Changes to a minibinder against a cytidylate kinase-like protein

The target was a cytidylate kinase-like family protein from Verrucomicrobiota.

Target sequence: MISLHADLTRCLSYIDCQLKASSSPGHSPKSRRPPSVTISRQTGVGARAVADLLAEHLQRCERSNGCPPWTVFDRNLVEKVLEDHHLPKRLAQFMPEDRRSTIQDIMEELLGLHPPAWTLFHQTTETILHLAEMGHVILIGRGANVITSRLDNVFHVRLVASLPQRIARVCAQQNLTPKAAQEFIQKEDEGRERYLRKNFGQSMDDNLLYHLVINTDRFSLSEVACLIGDAILRRFPECFPGHAAGGSG

Starting binder sequence: GEPSLAELRRRLKQAIRDGAPTSVKFRLYSALKRAAYRELFAQGAIGPSDDEDDIMDSDRVDDYADDLLEE

A model of the two together, with the target as the first chain:
Amino acid sequence: MISLHADLTRCLSYIDCQLKASSSPGHSPKSRRPPSVTISRQTGVGARAVADLLAEHLQRCERSNGCPPWTVFDRNLVEKVLEDHHLPKRLAQFMPEDRRSTIQDIMEELLGLHPPAWTLFHQTTETILHLAEMGHVILIGRGANVITSRLDNVFHVRLVASLPQRIARVCAQQNLTPKAAQEFIQKEDEGRERYLRKNFGQSMDDNLLYHLVINTDRFSLSEVACLIGDAILRRFPECFPGHAAGGSG
Amino acid sequence: GEPSLAELRRRLKQAIRDGAPTSVKFRLYSALKRAAYRELFAQGAIGPSDDEDDIMDSDRVDDYADDLLEE
């Protein structure tokens, strides 16, 4: 109940911020697209916690000067956009014609490789592309790394950890026995791998899909978020113009 | 009073065939996933969760729901 309201509020706040930015008088065409991030993960690594910490970290690096909030979109939030009557159309209307053409080219390639269950898959994939193109999003799962691989503003991360650590996290979070947690992890990871192979012909374990793969066994989740954030600032330095002043001191 | 997994599957397949609005199809899909979660929980395959985000972000629930639609 509270989670559903908070999810909708986050979606509306992000989109409202982006609408205000695009409708400002004198909207500058030379504004760079802000970056977006994708996170692929094994079950039980704590990817949502890392994403939340990363969003906070990146927000601090940009200095709050009217920038849209960095927003985590997991599978649930992407689907919440699609449940709304107006949001998918509003997202599409933001795109300049040249970006819409690029997104259509990407969609044609994705559909031509694998004829998926076209109604739900097509709409989810297109929404992910629109969100990533707008920037300031952290997308967890749903093959977002493959979907957005041809966009030049997106940074791709994979989080992994040892099975014992993943079992321990799942036990604590879902109140399961270690055996039940191991079975849950296996089924979730199998489902995720099956989704990627069926829809994209790809494997989660292909290291070439990512800019960065982090084994989280030996880092705190805060350290992981900082490492990812530092990599993003290095990869997209023009998007964080105030960072150099704070980073050396 | 809550619709069964089989009823939600039927409604969603009908909505797809009829070309229903995107929002209607995804609301039915979310309901189908909640029903799939309840079945997996009753089997002991998934732990309890009060958090809708965890339910809707489960690849196991998605895989099960998507298989039902492909039948």
């Amino acid at each position: 109940m509270i989670s559903l309201h908070a999810d909708l509020t986050r979606c509306l706040s992000y989109i409202d911020c982006q609408l205000k930015a695009s409708s400002s008088p004198g909207h500058s065409p030379k504004s760079r697209r802000p970056p977006s991030v994708t996170i692929s993960r094994q079950t039980g690594v704590g990817a949502r916690a890392v994403a939340d910490l990363l969003a906070e970290h990146l927000q601090r690096c940009e200095r709050s000067n009217g920038c849209p909030p960095w927003t985590v979109f997991d599978r649930n939030l992407v689907e919440k956009v699609l449940e709304d009557h107006h949001l998918p159309k509003r997202l599409a209307q933001f795109m300049p014609e040249d970006r819409r053409s690029t997104i259509q080219d990407i969609m044609e390639e994705l559909l031509g490789l694998h004829p998926p269950a076209w109604t739900l898959f097509h709409q989810t994939t297109e929404t992910i592309l629109h969100l990533a193109e707008m920037g300031h999003v952290i997308l967890i799962g749903r093959g977002a790394n493959v979907i957005t691989s041809r966009l030049d503003n997106v940074f791709h991360v994979r989080l992994v950890a040892s099975l014992p650590q993943r079992i321990a996290r799942v036990c604590a979070q879902q109140n399961l026995t270690p055996k039940a947690a191991q079975e849950f992890i296996q089924k979730e990871d199998e489902g995720r791998e099956r989704y990627l192979r069926k829809n994209f012909g790809q494997s989660m374990d292909d290291n070439l899909l990512y800019h960065l793969v982090i084994n989280t066994d030996r880092f705190s989740l805060s350290e992981v978020a900082c490492l990812i954030g530092d990599a993003i600032l290095r990869r997209f330095p023009e998007c964080f113009p105030g960072h150099a002043a704070g980073g050396s001191g | 009073g809550e619709p069964s997994l089989a009823e939600l599957r039927r409604r969603l397949k009908q909505a797809i065939r009829d070309g229903a609005p995107t929002s209607v199809k995804f609301r039915l899909y979310s309901a189908l996933k909640r029903a799939a979660y309840r079945e997996l929980f009753a089997q002991g395959a998934i732990g309890p969760s009060d958090d809708e985000d965890d339910i809707m972000d489960s690849d196991r629930v998605d895989d099960y729901a998507d298989d039902l639609l492909e039948e």

Every structure and binding effect described here was computed, not measured.

The first step put threonine in place of the binder's Ile16, histidine in place of Thr22, arginine in place of Ser23 and serine in place of Gly47. This variant's predicted affinity sank far below that of the starting design, which remained the template, meaning the best design so far. On helix 2, Thr22 had rested against target Leu82 and hydrogen-bonded to Gln123, while Ser23 lay against target Glu83 and His85. The other two residues had made little or no contact. Larger side chains may have crowded helix 2, but the variant could not be placed reliably, and no single change could be blamed.

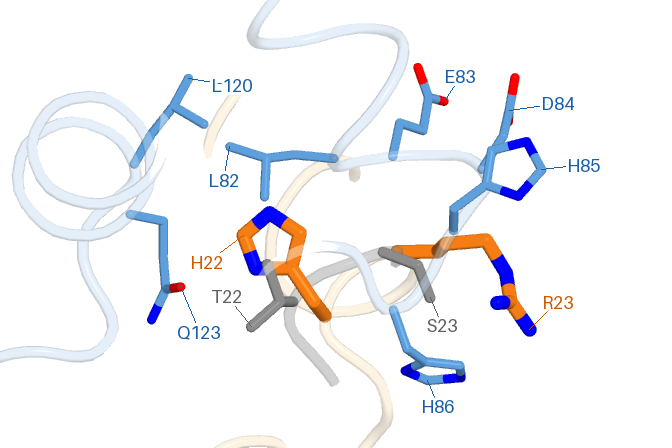
Histidine in place of Thr22 and arginine in place of Ser23, with old side chains gray, new ones orange, and target residues including Leu82, Glu83, His85 and Gln123 blue. Here and below, any dashes link polar atoms that lie close in one sampled model; the text follows the consensus of the predictions, so the two can differ.

The sequence containing histidine in place of Arg27 was predicted to bind far more loosely. That helix 2 arginine had leaned on target Glu83 and hydrogen-bonded to its backbone. No dependable complex emerged, but histidine, being shorter and mostly neutral, plausibly made a poor partner for this acidic spot.

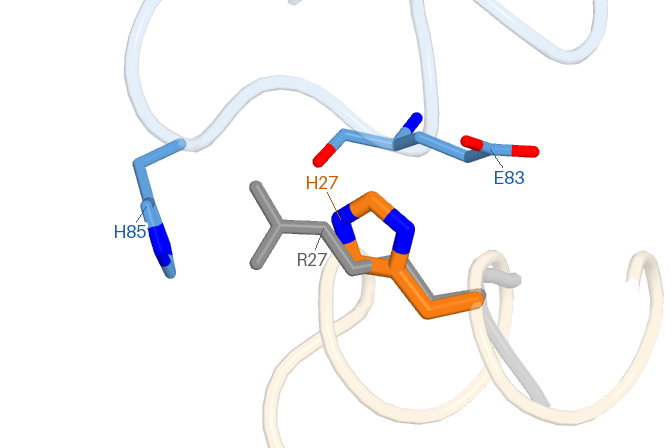
Histidine in place of Arg27, overlaid on the earlier design's pose beside target Glu83 and His85.

Next came isoleucine in place of Phe26, lysine in place of Arg27, and asparagine in place of both Asp59 and Asp63. Together they seemed to leave predicted affinity much lower. Phe26 on helix 2 had nestled among target Glu79, Leu82, Glu83, Leu120 and Gln123. On helix 4, Asp59 had formed salt bridges with target Arg75 and Arg192, and Asp63 with target Arg194. Losing the ring or the charges could have mattered, though the changes were not separated and the variant's position was uncertain.

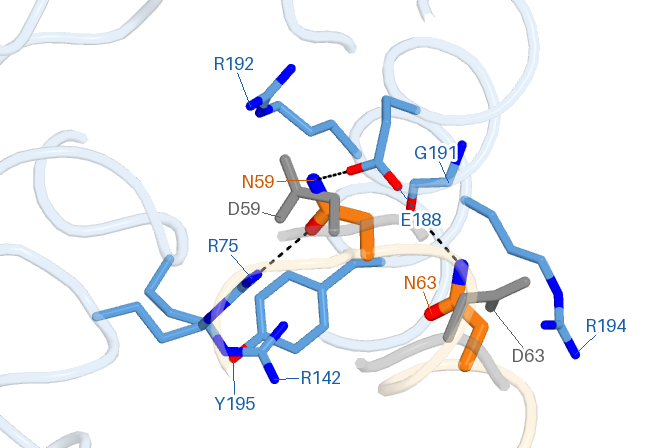
Asparagine in place of Asp59 and Asp63, near target Arg75, Arg142, Glu188, Arg192 and Arg194.

With tyrosine in place of Arg27, modelled binding suffered. The drop was smaller than with histidine, although again there was no trustworthy arrangement to inspect. Neither ring offers arginine's flexible reach and positive tip, which may be what target Glu83 favored.

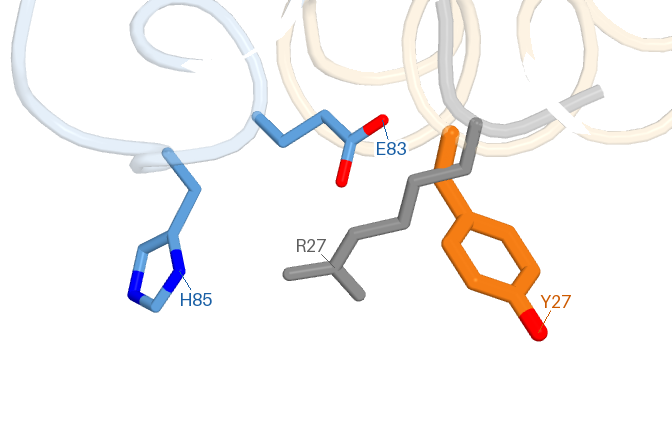
Tyrosine in place of Arg27, beside target Glu83 and His85.

The variant with lysine in place of Arg60 fell below the template in predicted affinity. Arg60, on helix 4, had lain against target Lys187 despite their like charges, and its backbone had hydrogen-bonded to target Glu188. Lysine kept the charge yet gave no clear binding position, and the old contacts did not explain why.

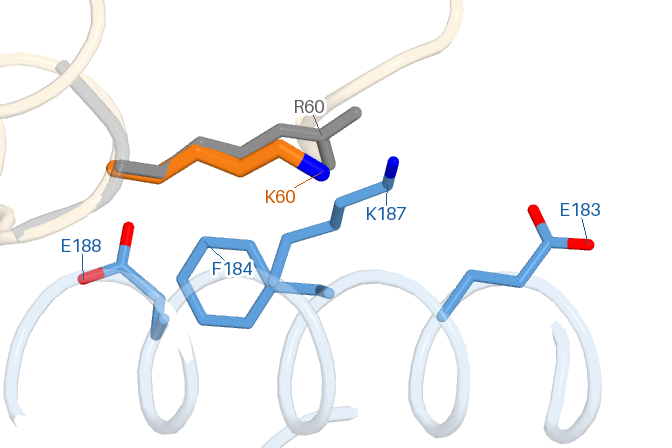
Lysine in place of Arg60, overlaid on the earlier design's pose near target Lys187 and Glu188.

The sequence with arginine in place of Ser30 was computed to bind more tightly. From helix 2, serine had offered only a hydrogen bond to target Glu83. Arginine formed salt bridges with target Glu79 and Glu83, hydrogen-bonded to Asn76 and lay along Lys80. Pairing with the acids apparently outweighed both the like charge of Lys80 and a lost contact between binder Tyr29 and target Glu79. This became the template.

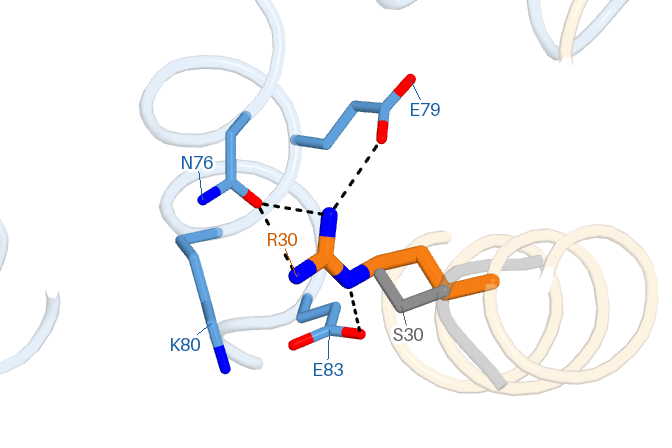
Arginine in place of Ser30, among target Asn76, Glu79, Lys80 and Glu83.

The following step combined phenylalanine in place of Leu12, tyrosine in place of Ile16, glycine in place of Arg27 and lysine in place of Asp59. These appeared to leave computed affinity far lower. On helix 1, Leu12 had grazed target Leu120 and Ile16 had rested on target Thr119. Glycine removed the side chain that met target Glu83, and lysine put a positive charge where aspartate had paired with target Arg75 and Arg192. The charge reversal was a natural suspect, but with four changes and no reliable complex, that remained an inference.

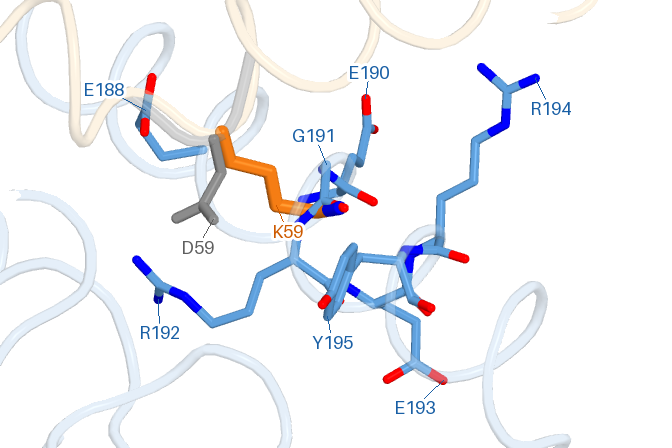
Lysine in place of Asp59, overlaid on the earlier design's pose near target Glu188, Gly191 and Arg192.

As for alanine in place of Asp66, predicted binding was essentially unaffected, and the template stayed. This helix 4 aspartate had only skimmed target Tyr195 and Lys198, and alanine made no lasting contact, suggesting a peripheral position. Binder Asp67 also lost its salt bridge to target Arg194 without evident cost.

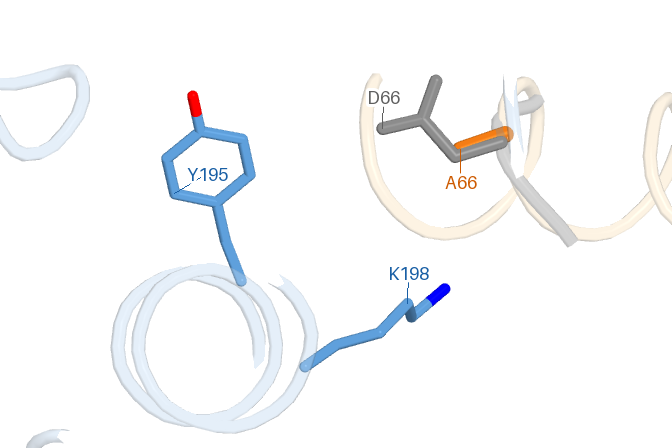
Alanine in place of Asp66, near target Tyr195 and Lys198.

With leucine in place of Ser49, the variant's expected affinity rose above the template's. The serine, in a binder loop, had had no steady partner, whereas leucine settled against target Phe184. Covering an aromatic surface with a nonpolar side chain was the likely benefit, and the backbone of binder Met56 also gained a hydrogen bond to target Arg75. The change was carried forward.

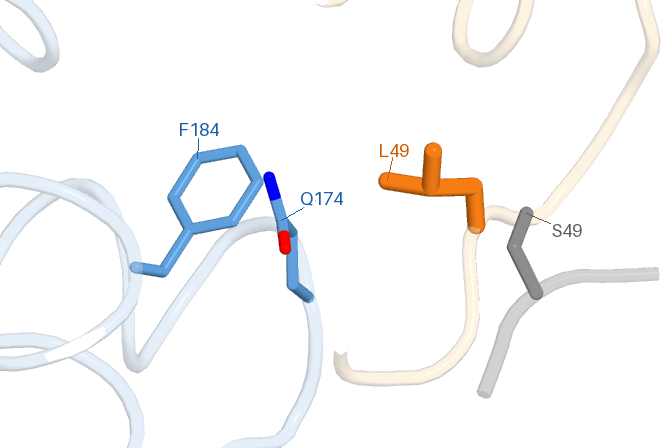
Leucine in place of Ser49, beside target Gln174 and Phe184.

The sequence carrying asparagine in place of Asp57 bound more tightly in the prediction. The helix 3 aspartate had sat close to another acid, target Asp74. Asparagine hydrogen-bonded to that acid and to the backbone of target Arg75 and Asn76, so a neutral amide of similar size seems to have turned repulsion into attraction. Salt bridges also appeared from binder Asp53 to target Lys80 and from binder Asp59 to target Arg41. Asn57 joined Arg30 and Leu49 in the template.

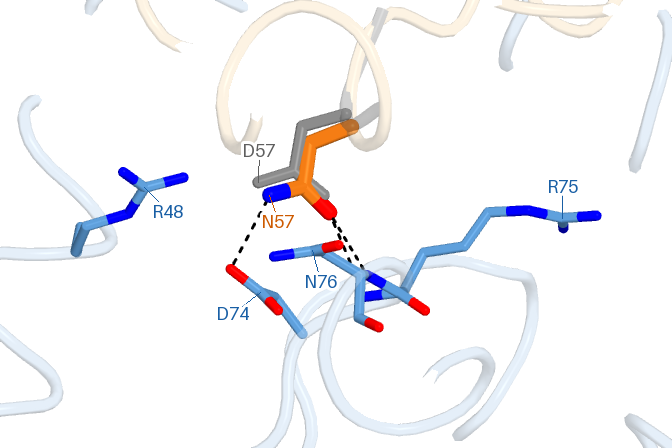
Asparagine in place of Asp57, near target Asp74, Arg75 and Asn76.

Lysine in place of each of Arg27, Arg30 and Arg60, together with alanine in place of Ile46, seemed to leave modelled affinity lower. Binder Lys27 still touched target Glu83, and loop position 46 stayed marginal. Lys30 kept the salt bridge to target Glu83 but lost target Glu79 and Asn76, while Lys60 lacked the backbone hydrogen bond to target Glu188. Arginine's broad tip can engage more partners than lysine's amine, which may have mattered at position 30, though lysine at 60 had already fared worse alone.

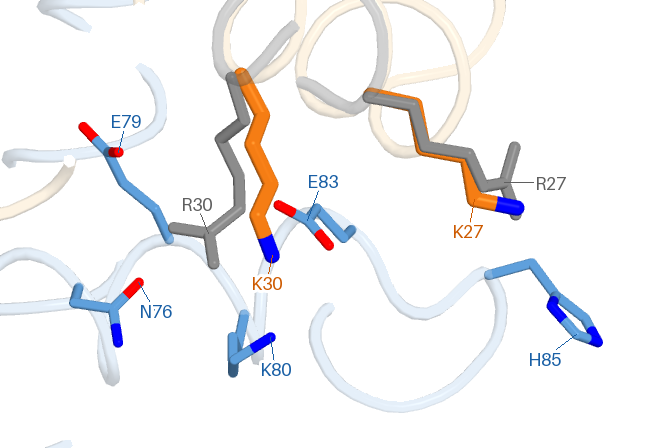
Lysine in place of Arg30 and Arg27, with target Asn76, Glu79, Lys80 and Glu83.

In the case of glutamate in place of Asp62, computed binding hardly moved, and the change was not kept. From helix 4, either acid formed salt bridges with target Arg75 and Arg142 while sitting near the like-charged Glu79. Some contacts shifted elsewhere, but the extra length apparently left that balance intact.

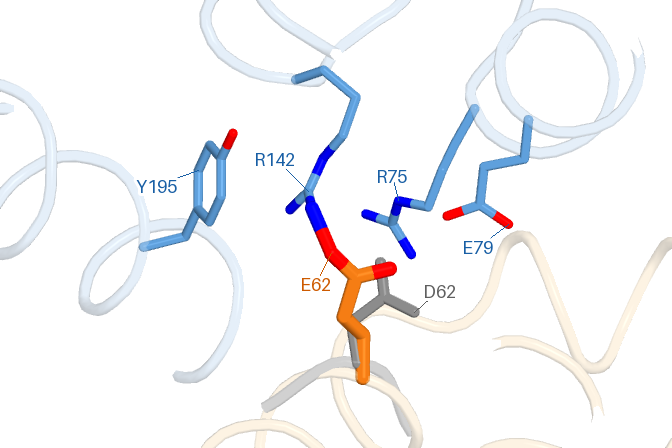
Glutamate in place of Asp62, among target Arg75, Glu79 and Arg142.

The variant with isoleucine in place of Glu70 stayed about level in predicted affinity and did not replace the template. Near the end of helix 4, a salt bridge to target Lys198 gave way to a glancing touch, and the recently gained bridges to target Lys80 and Arg41 disappeared. Those pairings probably contributed little, as is common for charges exposed to water.

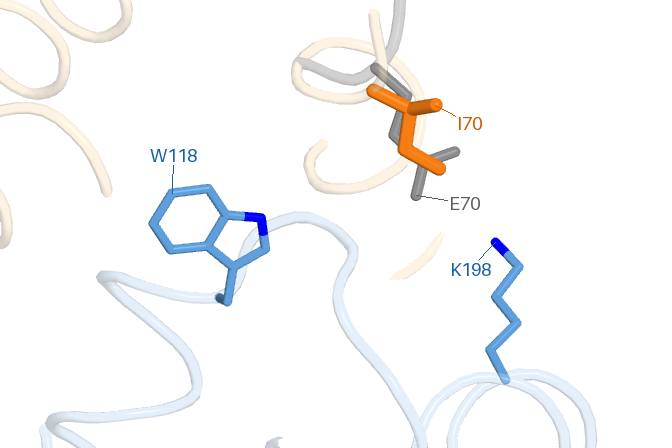
Isoleucine in place of Glu70, near target Trp118 and Lys198.

Another step put proline in place of Gly47, alanine in place of Leu49, tyrosine in place of Asp51 and alanine in place of Asp62. This sequence was predicted to bind more tightly and became the template. In the loop, Pro47 rested on target Leu176 and Phe184, where glycine had made no stable contact. Ala49 let go of target Phe184, and position 51 had no steady partner before or after. Ala62 gave up the salt bridges to target Arg75 and Arg142 but also removed an acid from beside target Glu79. Proline may have taken over leucine's job while stiffening the loop, though the gain could only be credited to the set.

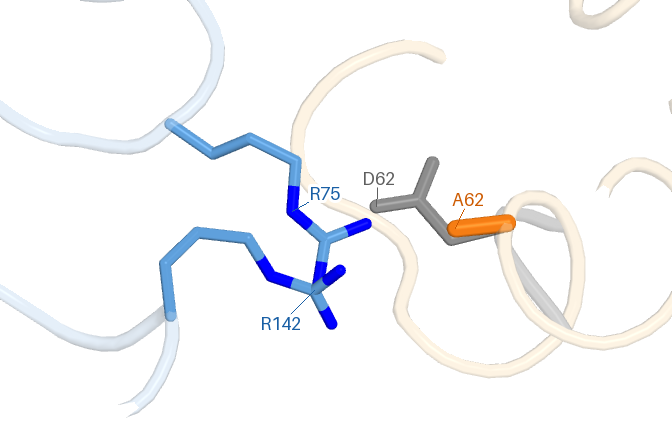
Alanine in place of Asp62, beside target Arg75 and Arg142.

Aspartate in place of Glu70 appeared to leave expected affinity where it was, so glutamate stayed. The shorter acid kept the salt bridge to target Lys198 but no longer lay against it. Together with the isoleucine result, this suggested a tolerant position.

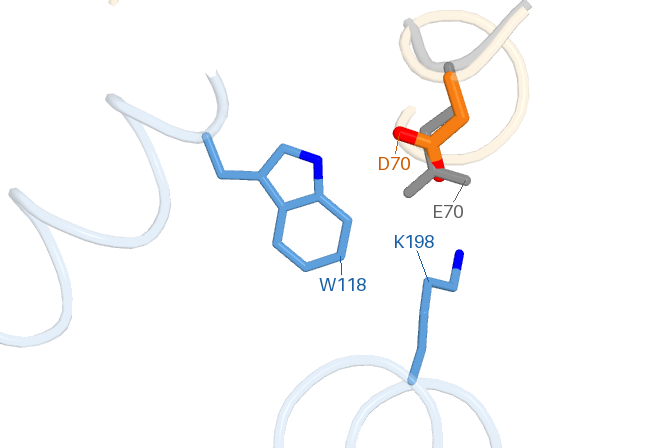
Aspartate in place of Glu70, near target Trp118 and Lys198.

With methionine in place of Thr22, predicted binding suffered. Methionine still touched target Gln123, but lost threonine's hydrogen bond to it and the contact with target Leu82. This spot on helix 2 seemed to suit a compact side chain bearing a hydroxyl.

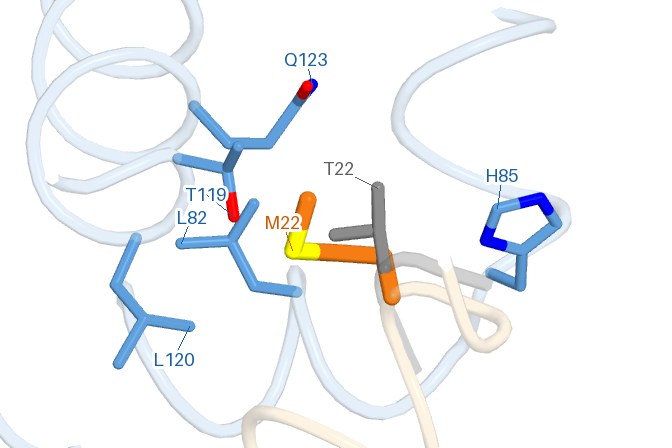
Methionine in place of Thr22, near target Leu82, Leu120 and Gln123.

The variant with glutamine in place of Arg60 stayed about level with the template in computed affinity and was not adopted. Glutamine preserved the contact with target Lys187 and the backbone hydrogen bond to target Glu188 while shedding the like charge. A positive charge therefore seemed unnecessary here. Why lysine had fared worse, on an earlier template, remained unclear.

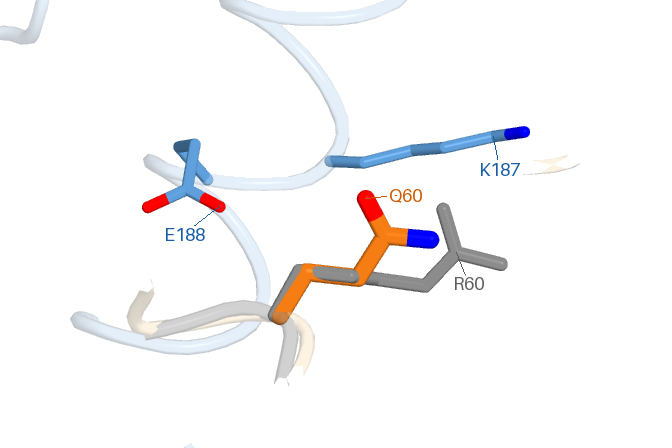
Glutamine in place of Arg60, beside target Lys187 and Glu188.

The best design overall carried Arg30, Pro47, Ala49, Tyr51, Asn57 and Ala62. It was predicted to bind far better than the start, with a confidently modelled interface.

Final binder sequence: GEPSLAELRRRLKQAIRDGAPTSVKFRLYRALKRAAYRELFAQGAIPPADYEDDIMNSDRVADYADDLLEE

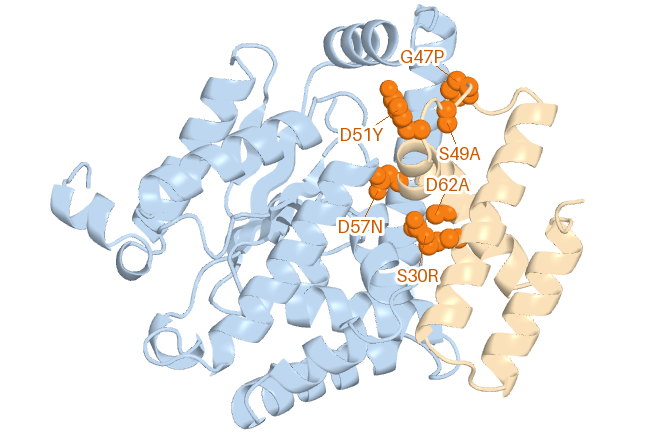
The whole final complex, with the target pale blue, the binder pale orange and side chains that differ from the start as orange spheres.

On binder helix 2, the predictions favored positive side chains facing target Glu79 and Glu83, especially arginine at 30, with Lys33 supplying a further salt bridge. Threonine was preferred to methionine at 22. Phe26 and Tyr29 covered the surface around target Leu120, although neither was tested alone. Every variant that replaced Arg27 did worse, even though it was not among the final design's contacts.

In the middle of the binder, the predictions favored a nonpolar loop residue against target Phe184, either leucine at 49 or proline at 47, and a neutral amide at 57 beside target Asp74. On helix 4, Asp59 paired with target Arg41, Arg75, Arg142 and Arg192, and Asp63 with target Arg194. Both acids looked worth keeping, on the evidence of contacts and combined changes. Positions 62, 66 and 70 were more forgiving, and 60 accepted arginine or glutamine. The predictions argued against histidine or tyrosine at 27, an acid at 57, lysine at 60 and, less certainly, bulk at 23 or any loss of the negative charge at 59.